# Designing a minibinder for a CheX-like domain

How does a small protein grip an exposed strand and the loop that follows it? The backbone needs hydrogen-bond partners, nonpolar side chains need cover, and nearby charged groups need water or a polar neighbour. This is the problem posed by our target, a chemotaxis phosphatase CheX-like domain-containing protein from Desulfobulbaceae.

Target sequence: MTERDIEVFIDGIKHYFRTSTEIDIVVETPYLISADEISVNDYTGIIGISGERKGFVLVTAPTVMLRYLVLSLGEKAVTPDLVHDVIGEVANTISGNARRSFGPGFMISVPLIVQGQPERIGAAKDTNGYVIPSRWNTFPFQLVVSLQ

Starting binder, 93 residues: MKRYRVYNPRTSVNIDEDLENGVILVRIEFDDGSVAETEFKLEDGITAQDVLDWAIDVGFEGLTPEEIVEKLRERAKEKMLERYLEGLEEYEQ

Structure prediction before any mutation:
């Protein structure tokens, strides 16, 4: 996975929040982790990647951040189902937009949503992922990506 | 008391740790109304984290609720065997 690949996802994060909300996201310095030991928050959306590239995109955020995001998207009431849906939609939109950079051989799955805060999530064995930490409206938001 | 839900639009896997009864309850529901349930014993060394990891890894595509249960139980058997073998190695030194 290259620096250019990471930049695609950094740009994707910035684009999503700028076009979907009135508040720009602040992206922080990416770092490497084991994809078997991903630390997560209250809600996590996972997208599998297949085709010419293999890997995943994982996004995670606390409940409070997602509730504000749901309101920022124009919803009049916040329900648990809307919070579930929004984390998956964030993952889906960022990954789908990344396809424009990687080409039609970049296939994405339907989002898998995890509710609860396990100590870790093992998204892939024997590989690394890049964490792209961010803050939106002072809340943490994190994307983890691994591409082979 | 841990509670996890693994979900997509057509399937949910609910994982509930019941410390009072020493079990992990797993309920799988599909959007067509089909359901499968299983449980694991904490005394067997199975944790809610284990079941969560297995559910994510197994996935749901192309599987029935019963097939998902079968795959989760296969993972549990593998873990119980691995723990047993590790115990033998420590004993033999």

The binder's first strand pairs with the target's backbone at I113 and Q115, while its first helix meets nonpolar side chains and the target loop around P118 and R120. Each trial mutates the running best, initially this starting design. All structures and outcomes here are model predictions, and none has been checked by experiment.

## 1. L52A and D53S

Is the variant with L52A and D53S predicted to improve on the running best? No, it is a step backward. In the binder's helix, A52 still touches target P118, while S53 trades a salt bridge to target R120 for hydrogen bonds to the backbone of E119 and R120. Binder Q49 also loses its hold on R120. Either mutation could be responsible.

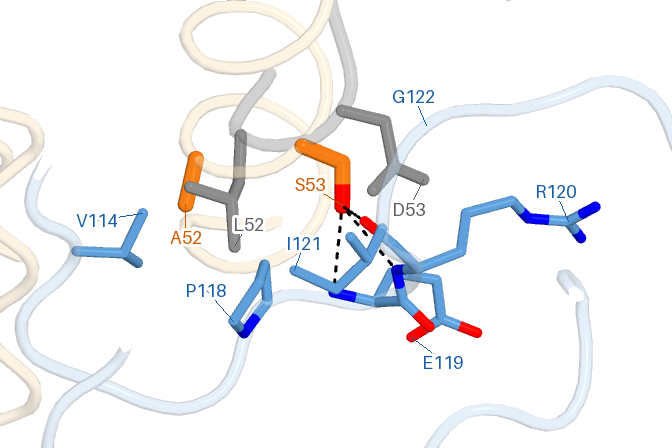
L52A and D53S near target P118, E119 and R120, with old side chains gray, new ones orange and target residues blue. In every panel, a dashed line is a polar contact in that particular model; the text follows the consensus of the predictions, so the two can differ.

## 2. R5E and Q49N

In your view, do R5E and Q49N make the modelled binder stick better? Yes, predicted binding improves, and both are carried forward. On the binder's strand, E5 keeps the backbone pairing with target Q115 but loses arginine's hydrogen bond to target H84. In the helix, the shorter N49 still bonds to the backbone of target R120 without packing against it. These contacts do not explain the gain.

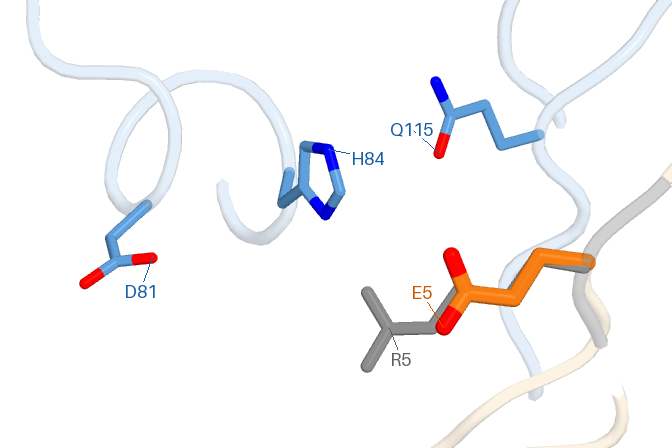
R5E beside target D81, H84 and Q115.

## 3. Y4Q

Might the Y4Q variant be expected to bind more poorly? Yes, far poorer binding is expected. Y4, on the binder's strand, rests against target G116 and P118; with glutamine, no reliable bound arrangement emerges. A flat aromatic ring suits glycine and proline surfaces, and a flexible amide probably cannot replace it.

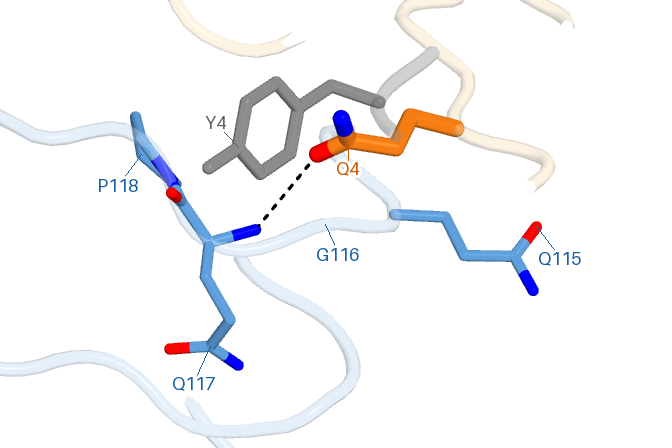
Y4Q beside target G116, Q117 and P118.

## 4. V6W and L52W

What happens to predicted affinity when V6W and L52W are introduced? It falls steeply. In the running best, strand residue V6 and helix residue L52 both touch target V114, and L52 also meets target P118. The variant cannot be placed with confidence. Two tryptophans may overcrowd this shared space, though neither is tested alone.

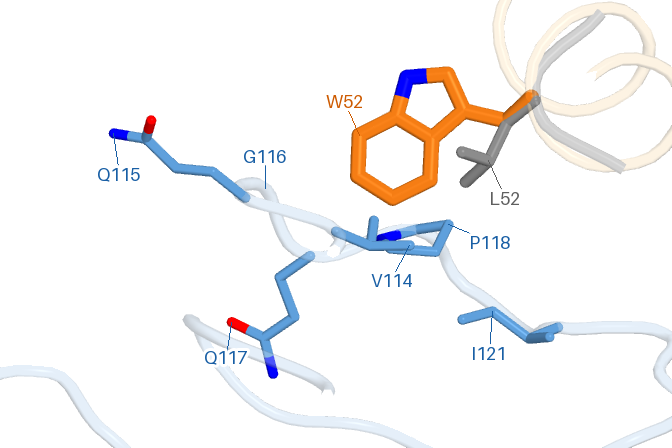
L52W laid onto the earlier design's pose, near target V114, P118 and I121.

## 5. Y7E and D53Y

If Y7E and D53Y were the only differences from the running best, would predicted binding remain the same? No, it would decrease greatly. Binder Y7 lies against target H84 and I113 and hydrogen-bonds to the backbone of each. Binder D53 forms a salt bridge with target R120 and bonds to the backbone of G122. The variant has no convincing bound structure, perhaps from losing one ring, adding another, or both.

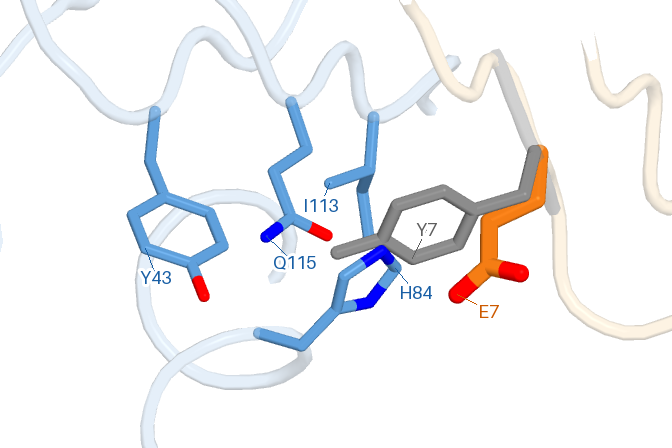
Y7E among target Y43, H84, I113 and Q115.

## 6. R3F and Y4Q

Do R3F and Y4Q impair modelled binding? Yes, severely. On the binder's strand, R3 only grazes target Q115 and G116, whereas Y4 covers G116 and P118. The variant's placement is uncertain. Y4Q alone already causes a large loss, and a ring next door evidently does not rescue it.

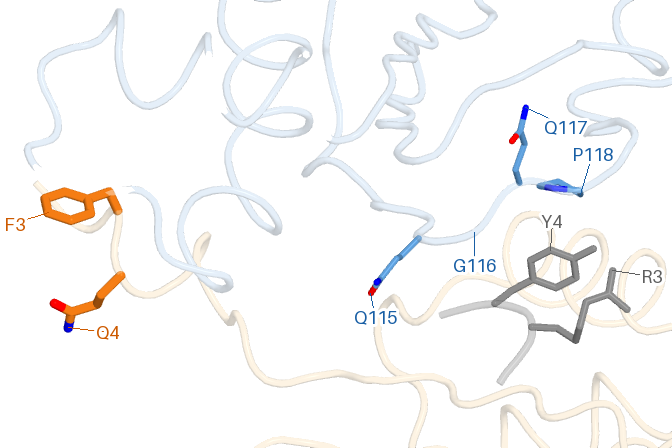
R3F and Y4Q laid onto the earlier design's pose, beside target Q115 through P118.

## 7. Y7V

Is Y7V a predicted improvement over the running best? No, it is a long step backward, with no dependable complex. Valine suits strands and could in principle keep the backbone pairing with target I113. The loss therefore points to the tyrosine side chain, which spreads over target I113 and H84 and offers a hydroxyl for hydrogen bonding.

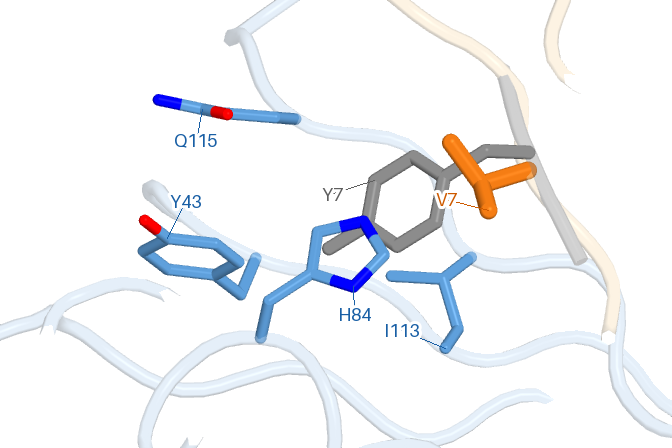
Y7V among target Y43, H84, I113 and Q115.

## 8. V6Y and N8D

Would you expect V6Y and N8D to make the binder stick better? No, predicted binding is much worse. Along the binder's strand, V6 sits against target V114, while N8 only brushes target P111 and L112. The variant finds no clear position. Bulk at position 6 is again a suspect, but the new charge at 8 may contribute.

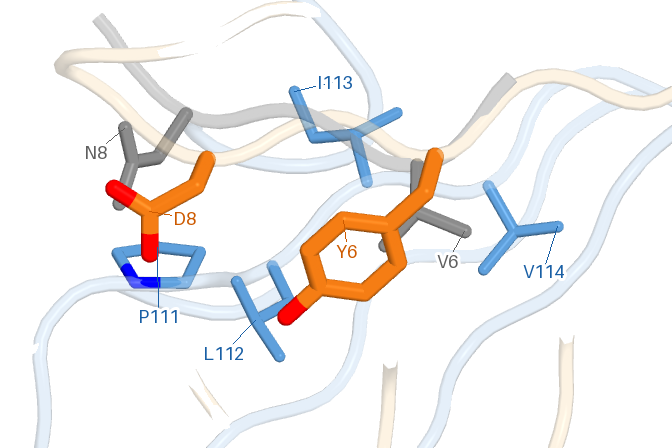
V6Y and N8D laid onto the earlier design's pose, along target P111 through V114.

## 9. Y4A

Might Y4A be expected to weaken binding? Yes, much weaker binding is expected, and the binder's position becomes uncertain. Alanine's methyl group offers little to target G116 and P118, where the tyrosine lies. Since a polar replacement and a small nonpolar one both fare badly, the broad ring is probably what matters.

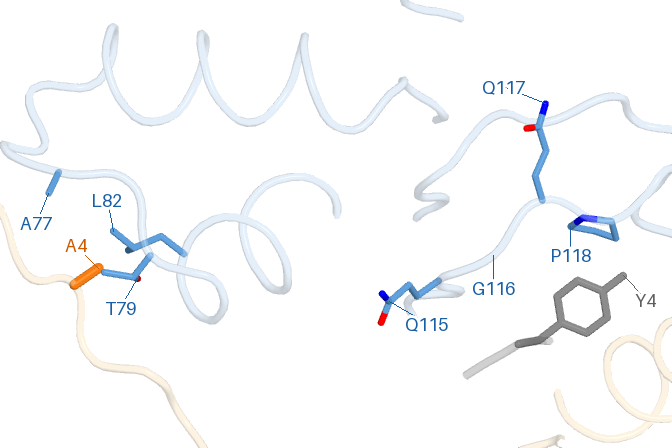
Y4A laid onto the earlier design's pose, with target residues including G116, Q117 and P118.

## 10. R3K and D53N

What happens to computed affinity with R3K and D53N? It rises, and both mutations join the running best. Binder K3 stays at the fringe, by target Q115. N53 gives up the salt bridge to target R120 but bonds to its backbone, keeps the bond to G122, and nestles against I121 and G122. An amide can donate hydrogen bonds as well as accept them, which may suit this loop, although the credit cannot be divided between the mutations.

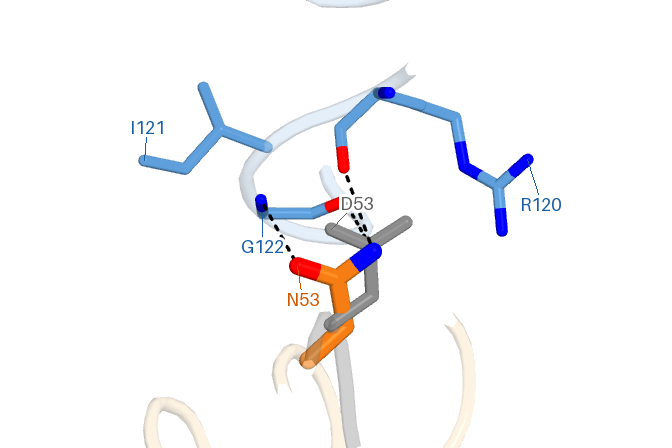
D53N beside target R120, I121 and G122.

## 11. F60Y

If F60Y were the only change, would modelled binding stay the same? No, it would decrease. Either ring, projecting from a binder loop, leans on target L112, so the contacts leave the loss unexplained. Possibly the added hydroxyl sheds water without finding a partner.

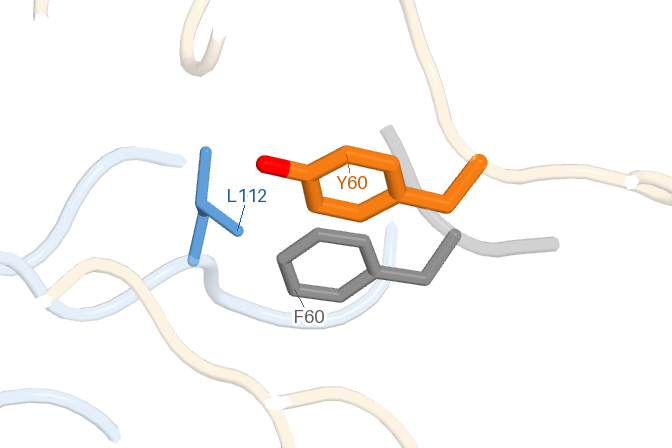
F60Y beside target L112.

## 12. E5N

Does E5N impair predicted binding? Yes, it does. Both residues pair the binder's strand with target Q115 through the backbone, and no change in contacts accounts for the result. Glutamate's charge or reach may help, or asparagine may be less comfortable in a strand.

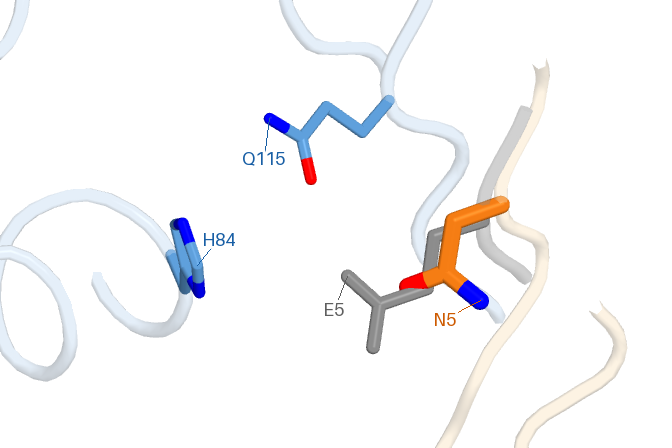
E5N beside target H84 and Q115.

## 13. F60I and E61P

Is the variant with F60I and E61P predicted to improve on the running best? No, it is a major setback, without a trustworthy bound structure. In the unchanged binder loop, F60 covers target L112 and E61 lightly meets target V110. Isoleucine may fit less well than the ring, or proline may bend the loop; this pair cannot tell us which.

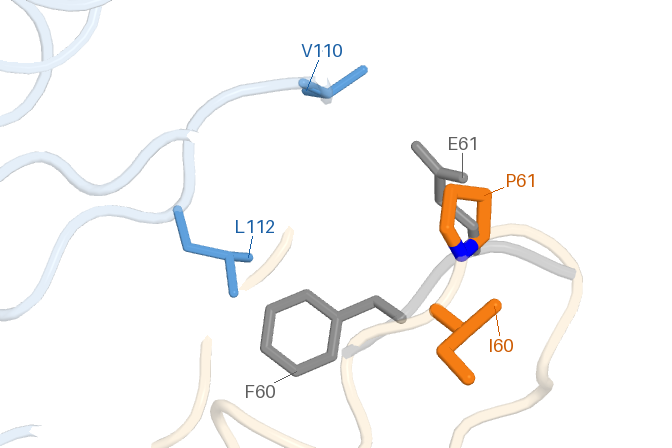
F60I and E61P laid onto the earlier design's pose, near target V110 and L112.

## 14. N8T and N49H

Do you think N8T and N49H tighten the modelled grip? No, predicted binding becomes far worse. Binder N8 hardly engages the target, but N49 touches target P118 and bonds to the backbone of E119 and R120. The variant cannot be reliably positioned. Histidine may fail to reproduce those bonds, though an effect of N8T remains possible.

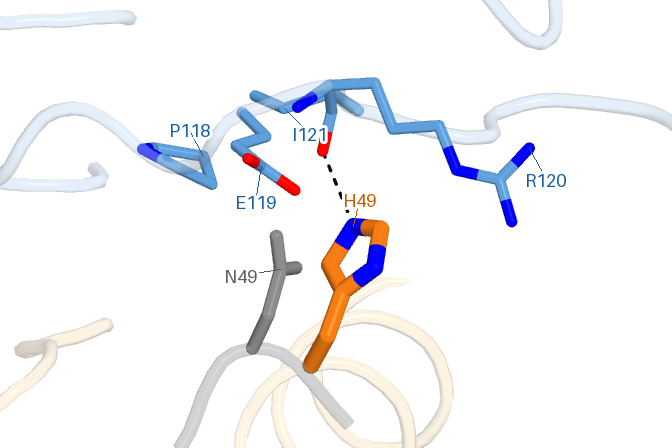
N49H beside target P118 through I121.

## 15. N53V

Might the N53V variant be expected to bind more poorly? No, predicted binding is similar, and the running best keeps N53. Valine loses the hydrogen bonds to the target backbone but lies against R120, I121, G122 and A123, while binder V6 gains contact with target L112. Packing seems able to stand in for polar bonding here.

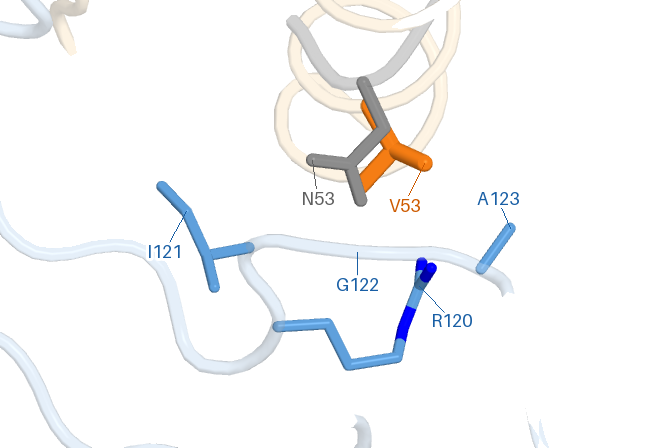
N53V beside target R120 through A123.

## 16. L52V

What happens to predicted affinity when L52V is introduced? It rises, and the mutation is kept. The shorter helix residue retains target P118 and releases V114. Along the binder's strand, Y4 now also touches target Q117, E5 hydrogen-bonds to target H84, and V6 reaches target L112. A modest trim may let the strand settle more snugly. The deeper cut to alanine fares worse in trial 1, though there it comes with D53S.

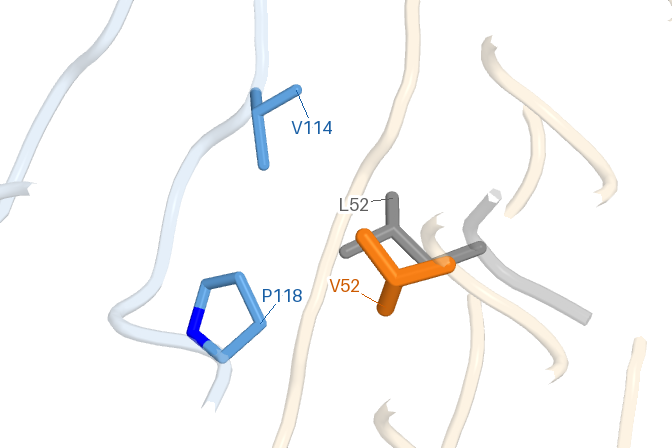
L52V beside target V114 and P118.

## What this target wants from a binder

The best design overall carries R3K, R5E, Q49N, L52V and D53N. It is predicted to bind far better than the start, with a confidently modelled interface.

Final sequence: MKKYEVYNPRTSVNIDEDLENGVILVRIEFDDGSVAETEFKLEDGITANDVVNWAIDVGFEGLTPEEIVEKLRERAKEKMLERYLEGLEEYEQ

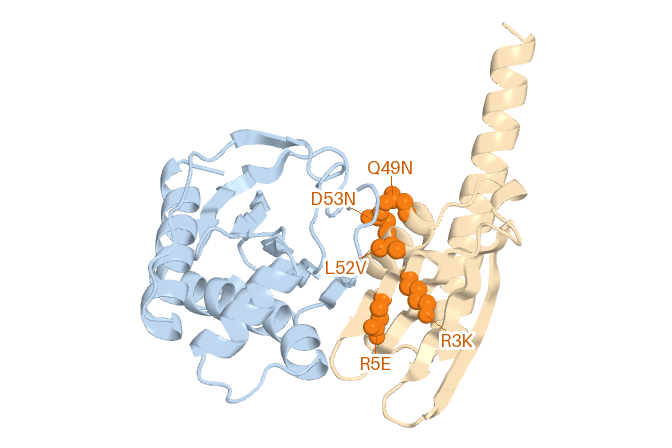
The whole final complex, with the target pale blue, the binder pale orange and side chains that differ from the start as orange spheres.

The predictions favor a binder strand that pairs with target I113 and Q115 and carries two tyrosines: Y4 over target G116 and P118, and Y7 against target H84 and I113. Between them, they prefer glutamate to asparagine at 5 and retain a compact V6 against target L112 and V114.

In the binder's helix, they favor N49 bonding to the target loop's backbone and valine at 52 against target P118. Position 53 accepts asparagine or valine, so a salt bridge to target R120 appears dispensable. Binder I56, never varied, covers target I46, L112, V114 and I121, and phenylalanine is preferred at loop position 60.

The predictions argue against removing either strand tyrosine or adding a hydroxyl at 60. Large aromatics at 6, 52 or 53, histidine at 49, isoleucine at 60 and proline at 61 also look risky, though that evidence comes only from paired mutations.